# Binding the edge of a strand: a minibinder for an Asp23/Gls24 protein

An exposed β-strand poses an awkward chemical problem. Its backbone offers hydrogen bonds, but water already satisfies them, and one strand's backbone looks much like another's. A binder must also suit the surrounding side chains, which at this site were a mixture of greasy, acidic and basic groups.

The target was an Asp23/Gls24 family envelope stress response protein from Corynebacterium, possibly a single domain of it, and the binder was a 76-residue miniprotein.

Target sequence: MAYTPVSREVAEGVRDAAINVDGVAALHGGRVGEIATYLPGTRIEGVKAISREGRNGFEVHFTFDVASGRRVQDVAQDVRSAVLDASEAEFVDVVAGDAQ

Starting binder: MNNSPNDRIRYSLRTFMRLREKAMKAGVKEMEFFAEELKEMIKGMEHESPEAIEEARRLLREFRRFVAREAAKAAQ

Structure prediction before any mutation:
């Protein structure tokens, strides 16, 4: 079982970086709420620490704000960049899981 | 050697469908921009089920037919 522990401070920083991108309406928990960071007494939706080939990264899911007038592609790229800048992640996967 | 961050930017079928719904209410020129964006999103759905990808392709074909009808109406 692959497990990548994440501190509350790191997970909150990633969440905040992603949700503050223009064009992000909210973070998105996946189809059945499976995308989250689980911490004692709380759950950070839409942020999941992952590992690939010994490298640490994040998978971040968001709901795209269509009214922003931005292209979803550009918003997703900004989320990736914001999370890279806000963390020690070596890579960031981004999913636009919904739109509103 | 450090692996470059991947280009794993992905879109769900749900995002595709909602953007298409918005696009159907746009003007004809904007619809053409949405058609290209929808096509590009399908490239980011390779991790989805084959059924979801095929549904997105079907919806894109329907959308392009809709655009053609709207363009023909504008030309009358």
């Amino acid at each position: 079982m692959a497990y990548t522990p994440v501190s509350r401070e790191v997970a909150e920083g990633v969440r905040d970086a992603a949700i503050n991108v223009d064009g992000v309406a909210a973070l998105h928990g996946g189809r059945v709420g499976e995308i989250a960071t689980y911490l004692p007494g709380t759950r950070i939706e839409g942020v999941k620490a992952i590992s690939r080939e010994g490298r640490n990264g994040f998978e971040v899911h968001f709901t795209f704000d269509v009214a922003s007038g931005r292209r979803v592609q550009d918003v997703a790229q900004d989320v990736r960049s914001a999370v890279l800048d806000a963390s020690e992640a070596e890579f960031v996967d981004v999913v636009a899981g919904d739109a509103q | 050697m450090n692996n470059s961050p991947n280009d794993r930017i992905r879109y769900s079928l749900r995002t595709f469908m909602r953007l298409r719904e918005k696009a159907m209410k746009a003007g004809v020129k904007e619809m053409e921009f949405f058609a290209e964006e929808l096509k590009e999103m399908i490239k980011g759905m390779e991790h989805e089920s084959p059924e979801a990808i095929e549904e997105a392709r079907r919806l894109l074909r329907e959308f392009r037919r809709f655009v053609a009808r709207e363009a023909a109406k504008a030309a009358q």

All structures and binding effects here were computed with a model, not measured. Each variant was made from the best design so far, called the parent, and compared with it. Every swap was in the binder.

## 1. Asn3→Ala and Pro5→Lys

With Asn3→Ala and Pro5→Lys, the complex was predicted to form about as readily as before, and the parent stayed. In the binder's opening loop, Asn3 had only grazed target Arg55, and Pro5 target Arg80. Neither replacement held a lasting contact, so there was apparently little to lose.

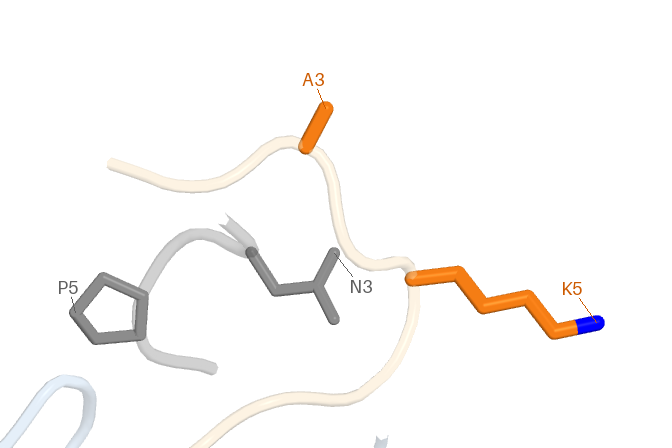
Asn3→Ala and Pro5→Lys, with the old binder laid onto the new pose, old side chains gray and new ones orange; target residues, blue in other close-ups, are too distant to appear. These views use one predicted model apiece and draw its polar contacts as dashes; some don't hold up in repeat predictions, and the text doesn't count them.

## 2. Asn6→Glu and Arg18→Lys

Per the model, Asn6→Glu with Arg18→Lys probably left recognition of the target intact, and neither was kept. Loop position 6 made no stable contact either way. On the binder's first helix, Lys18 reproduced arginine's salt bridge to target Asp98 and its hydrogen bond and packing with target Ala99, suggesting that either positive side chain could serve.

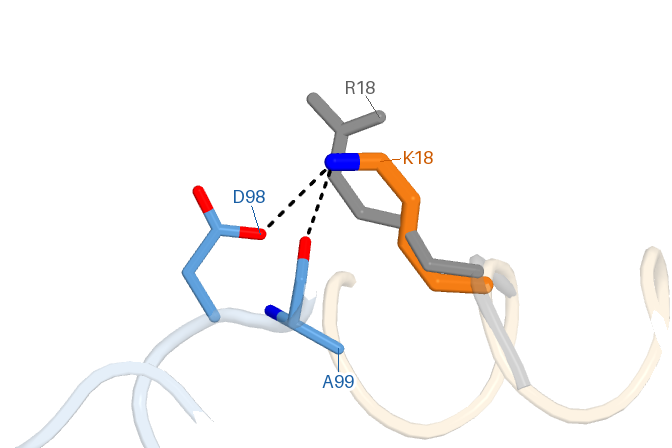
Arg18→Lys beside target Asp98 and Ala99.

## 3. Met1→Asp and Lys22→Ile

Put simply, Met1→Asp and Lys22→Ile were expected to leave the binder sticking much as before, so the parent remained. Position 1 had no settled partner with either residue. On the first helix, Ile22 rested against target Val66, as lysine had, and also reached target Gln100. The extra contact brought no evident gain.

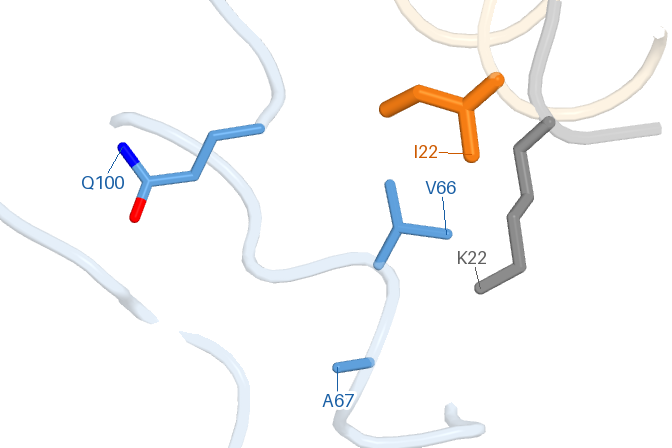
Lys22→Ile with target Val66, Ala67 and Gln100.

## 4. Arg10→Val

After Arg10→Val, the complex was predicted to form less readily, and the swap was dropped. Position 10 lay in the binder's strand, where both residues made the same backbone hydrogen bonds to target Val94 and Ala96. Valine usually suits strands, and new contacts even appeared elsewhere, including a salt bridge from binder Asp7 to target Arg80. The contacts did not explain this loss.

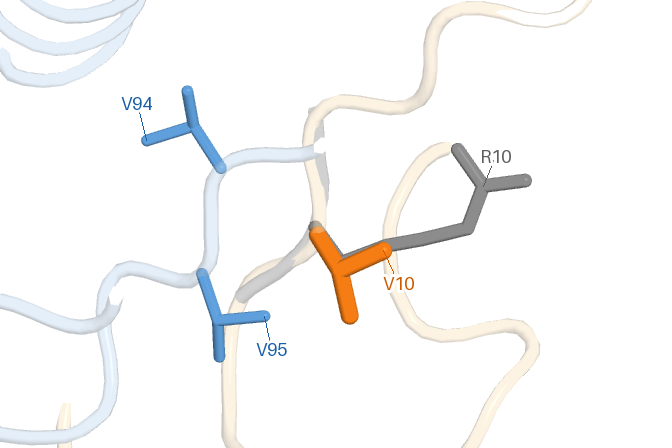
Arg10→Val alongside target Val94 and Val95.

## 5. Arg18→Asp and Lys22→Leu

According to the model, Arg18→Asp with Lys22→Leu probably impaired recognition severely, and the pair was discarded. Asp18 replaced the salt bridge to target Asp98 with a close approach of two negative charges, and lost the hydrogen bond to target Ala99. Leu22 touched target Val66 and Gln100, like the tolerated isoleucine in variant 3. Repulsion was therefore the likelier cause, though the swaps were not tested separately.

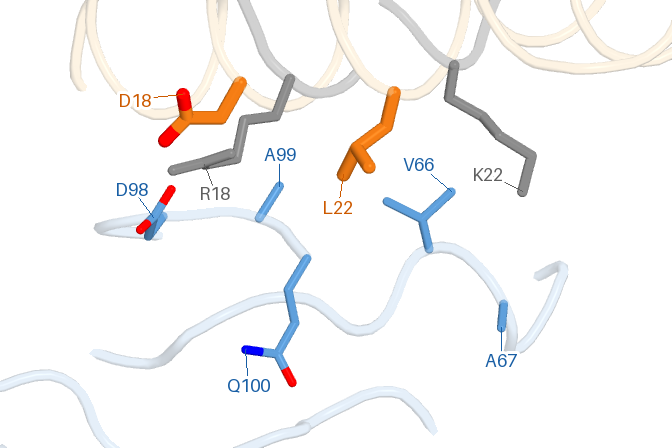
Arg18→Asp and Lys22→Leu among target Val66, Ala67, Asp98, Ala99 and Gln100.

## 6. Ser12→His and Thr15→Ser

In short, Ser12→His and Thr15→Ser made the modelled binder stick far less tightly, and the parent stood. Where the binder's strand turned into its first helix, Ser12 had hydrogen-bonded to the target backbone at Ala96 and Gly97, and Thr15 at Ala96 and Asp98. The variant could not be placed reliably on the target, so its contacts were unknown. Histidine may have crowded this snug corner, threonine's methyl group may have been missed, or both.

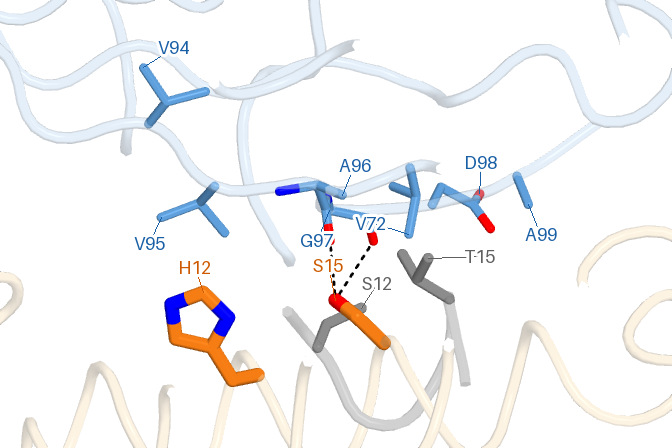
Ser12→His and Thr15→Ser with target Val72 and the stretch from Val94 to Ala99.

## 7. Arg8→Ile and Arg18→Asn

With Arg8→Ile and Arg18→Asn, the complex was expected to form less readily, so neither was retained. In the binder's strand, Ile8 removed a positive charge from beside target Arg52 and kept the backbone pairing with target Val94. Asn18 still hydrogen-bonded to target Asp98 but, being neutral, could not form a salt bridge. That loss may have outweighed any relief at position 8.

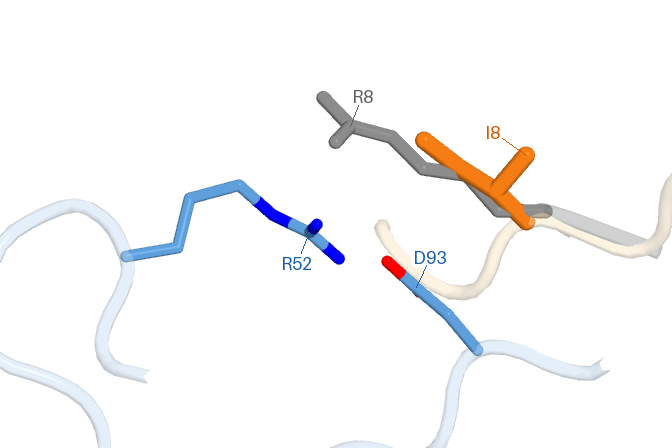
Arg8→Ile near target Arg52 and Asp93.

## 8. Asn3→Asp and Arg18→His

The model indicated that Asn3→Asp with Arg18→His probably impaired recognition, and the parent was unchanged. Asp3 lost only a glancing contact with target Arg55. His18 preserved the contacts with target Ala99 but not the salt bridge to target Asp98. Histidine is shorter than arginine and mostly uncharged at neutral pH, which plausibly made it a poorer partner for the acid.

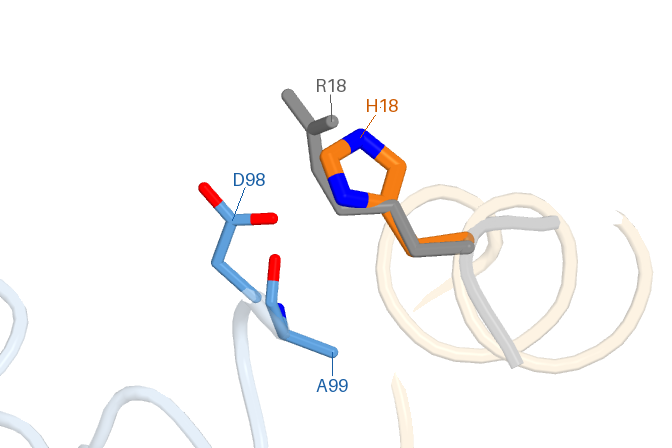
Arg18→His beside target Asp98 and Ala99.

## 9. Arg14→Gly

Simply put, Arg14→Gly was predicted to make the binder stick less tightly, and arginine stayed. From the first helix, Arg14 had lain against target Asp98 and formed its own salt bridge with it, whereas glycine made no lasting contact. Binder Arg18 apparently could not compensate, although glycine's tendency to loosen helices may also have contributed.

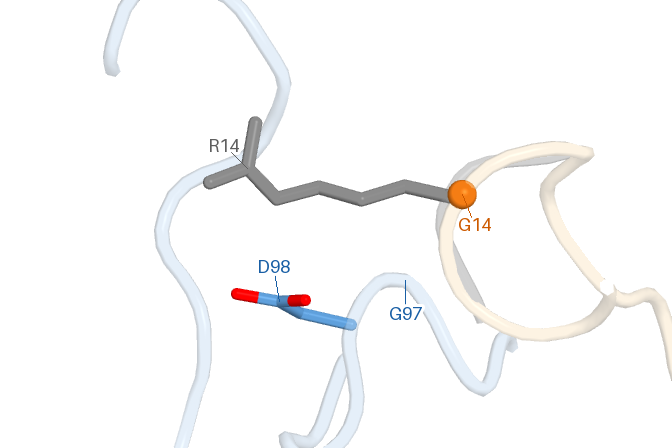
Arg14→Gly near target Gly97 and Asp98.

## 10. Tyr11→Phe and Arg18→Glu

Given Tyr11→Phe and Arg18→Glu, the complex was computed to form less readily, and both were dropped. In the binder's strand, Phe11 covered target Val72, Gln73 and Ala96 just as tyrosine had. Glu18 lost the salt bridge and set a negative charge near target Asp98. As in variant 5, the charge reversal seemed the more likely cause.

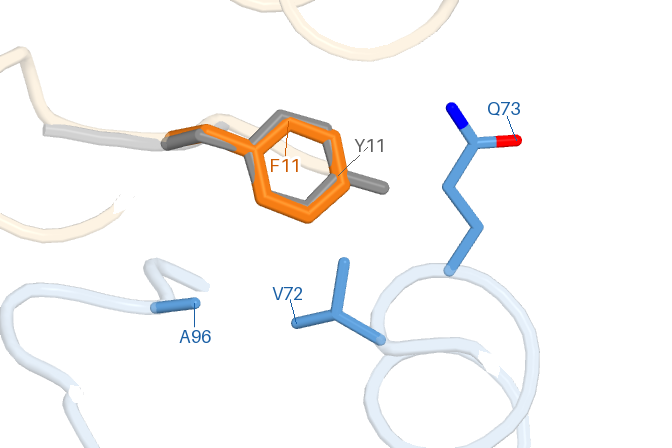
Tyr11→Phe against target Val72, Gln73 and Ala96.

## 11. Met1→Ser and Lys22→Ala

Per the model, Met1→Ser with Lys22→Ala probably enhanced recognition, and this variant became the parent. Ser1, like methionine, had no stable partner, and Ala22 only brushed target Val66, where lysine had rested. Elsewhere, binder Asn6 gained a backbone hydrogen bond to target Arg52, and binder Asp7 a salt bridge to target Arg80. Both had also appeared in variant 10, so the contacts offered no clear explanation.

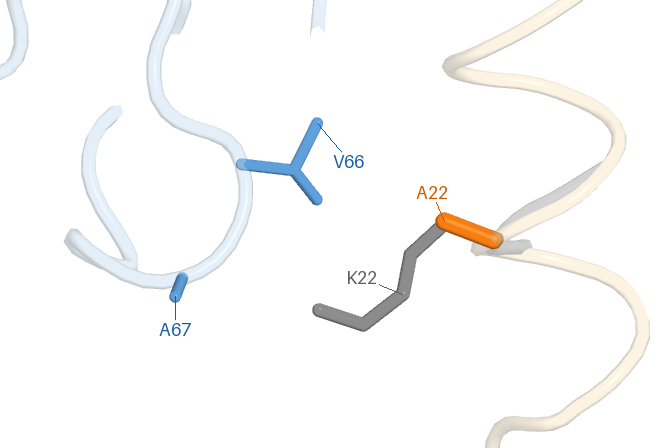
Lys22→Ala beside target Val66 and Ala67.

## 12. Ile9→Glu

In plain terms, Ile9→Glu loosened the binder's predicted grip, and it was not kept. From the binder's strand, Ile9 had leaned on Ala76 and Gln77 of a target helix. Glu9 kept those neighbours, reached target Val94 and formed a salt bridge with target Arg80, but the newly gained contacts of binder Asn6 and Asp7 disappeared. One salt bridge had merely replaced another, perhaps at the cost of partly burying a charge.

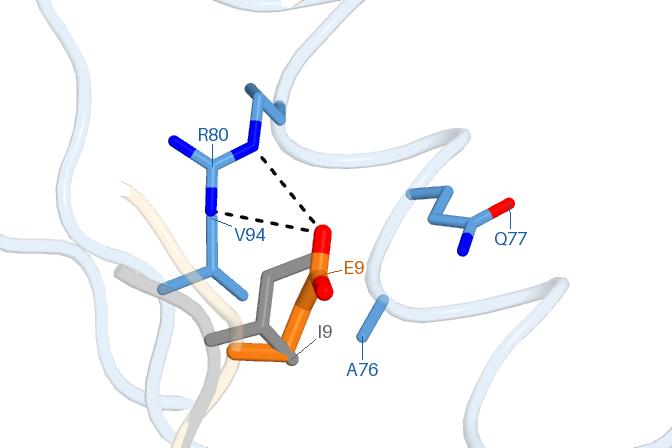
Ile9→Glu among target Ala76, Gln77, Arg80 and Val94.

## 13. Asp7→Gly

After Asp7→Gly, the complex was predicted to form more readily, giving a new parent. Just ahead of the binder's strand, Asp7 had touched target Phe91 and formed a salt bridge with target Arg80. Gly7 hydrogen-bonded to that arginine through its backbone instead.

The surrounding contacts changed too. The backbones of binder Ser1 and Pro5 bonded to target Arg80 and Arg55 respectively, and binder Asn6 left target Arg52 and met Leu84. Binder Arg10 lost contacts it had made in the parent with target Glu59 and Val95. Glycine's flexibility may have allowed a loop fit worth more than the lost salt bridges.

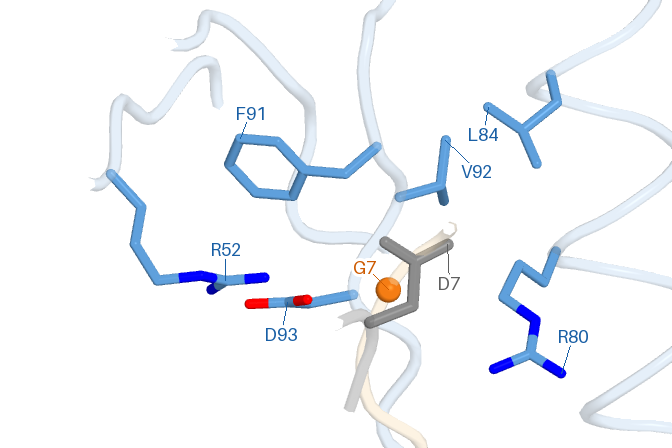
Asp7→Gly with target Arg52, Arg80, Leu84, Phe91, Val92 and Asp93.

## 14. Leu19→Ile

By the model's estimate, Leu19→Ile probably left recognition intact, and the parent stayed. On the first helix, Leu19 had nestled against target Phe64, Val66 and Val72. Isoleucine lost touch with Val66 but held the others, suggesting that this greasy patch accepted either shape.

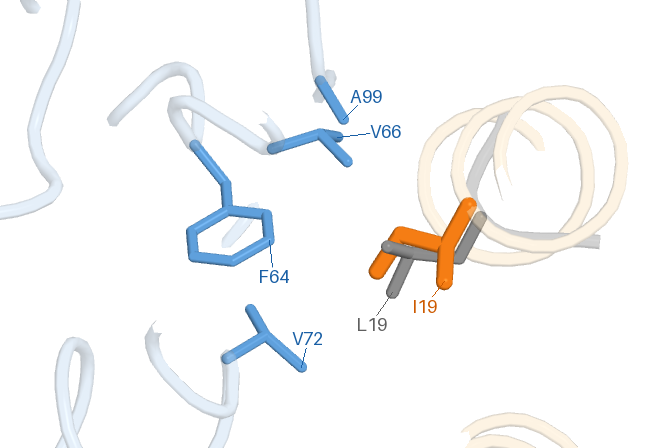
Leu19→Ile with target Phe64, Val66, Val72 and Ala99.

## 15. Arg8→Tyr

Put simply, Arg8→Tyr was expected to leave the binder sticking about as tightly, and it was not adopted. Tyr8 retained the packing against target Arg52 and Asp93 and the backbone hydrogen bonds to target Asp93 and Val94. Removing the like charge beside Arg52 brought no clear benefit, perhaps because the nearby acid had already offset it.

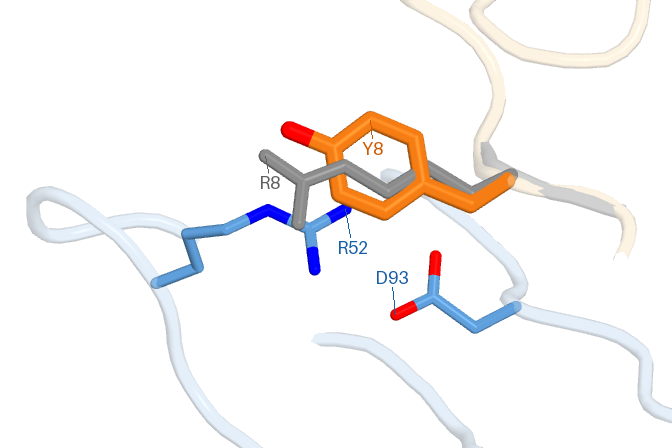
Arg8→Tyr near target Arg52 and Asp93.

## 16. Leu19→Ile and Phe34→Arg

With Leu19→Ile and Phe34→Arg, the complex was predicted to form more readily, and both were carried forward. Ile19 again touched target Phe64 and Val72. On the binder's second helix, Phe34 had made no lasting contact, whereas Arg34 hydrogen-bonded to the target backbone at Val66 and Arg70. Binder Thr15 also gained a bond to target Gly97, and binder Ala22 settled against target Val66.

Because Leu19→Ile alone had been neutral in the same parent, the gain probably came from Arg34, by itself or together with Ile19. Arginine's length and hydrogen-bond donors suit it to reaching exposed backbone carbonyls.

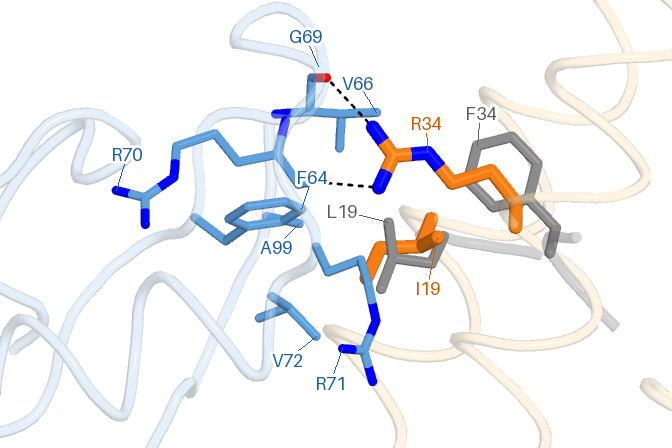
Leu19→Ile and Phe34→Arg with target Phe64, Val66, Gly69, Arg70, Arg71, Val72 and Ala99.

## 17. Arg18→Pro and Glu37→Trp

Per the model, Arg18→Pro with Glu37→Trp probably impaired recognition, and the parent was retained. Pro18 lost the salt bridge to target Asp98 and may have distorted the first helix, since binder Ser12 and Thr15 also lost hydrogen bonds to the target backbone. On the second helix, Trp37 stayed in contact with target Arg71 and Gln73 but gave up glutamate's packing and hydrogen bond with target Val72. Either swap could have been responsible.

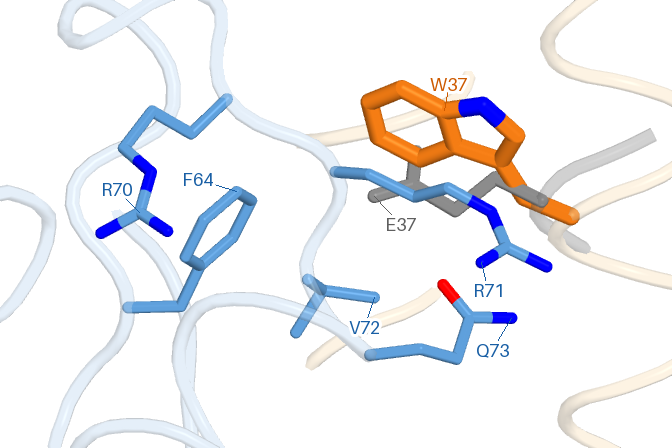
Glu37→Trp with target Phe64, Arg70, Arg71, Val72 and Gln73.

## What this target wants from a binder

The best design was variant 16, carrying Met1→Ser, Asp7→Gly, Leu19→Ile, Lys22→Ala and Phe34→Arg. Its predicted binding was far better than the starting binder's, and its interface was modelled with confidence.

Final binder: SNNSPNGRIRYSLRTFMRIREAAMKAGVKEMEFRAEELKEMIKGMEHESPEAIEEARRLLREFRRFVAREAAKAAQ

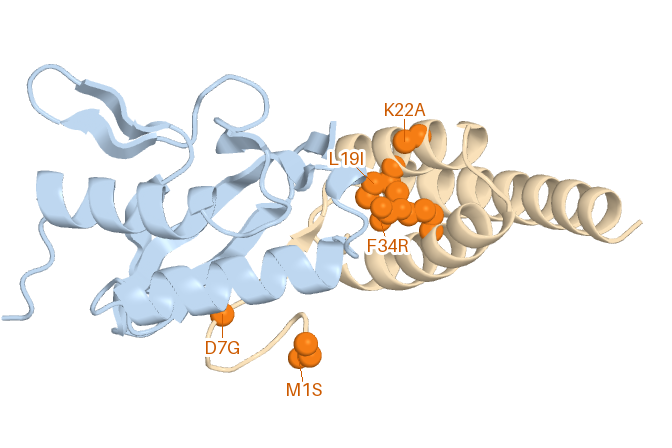
The final complex, with the target pale blue, the binder pale orange and side chains that differ from the start shown as orange spheres.

The predictions favored a binder whose residues 8 to 12 paired with the target backbone at Val94 and Ala96. Along that stretch, position 8 accepted arginine or tyrosine, position 9 preferred isoleucine to an acid, and position 10 preferred arginine to valine. An aromatic ring at 11 covered target Val72, and the small, polar Ser12 and Thr15 fitted the corner beyond.

Around target Asp98, the model favored positive charge, with arginine at binder position 14 and arginine or lysine at 18. The target's greasy patch took leucine or isoleucine at binder position 19, with Met41 alongside, and alanine sufficed at 22. Binder Arg34 and Glu37 supplied hydrogen bonds to the nearby target backbone, while flexible Gly7 suited the approach to the strand.

The changes to avoid, by these predictions, were removing the side chain at 14 and altering Ser12 and Thr15 together. Every variant with a neutral or acidic residue at 18 also fared worse, although each carried a second swap. Salt bridges were not equally valuable everywhere: the favored design kept those to target Asp98 and did without one to target Arg80.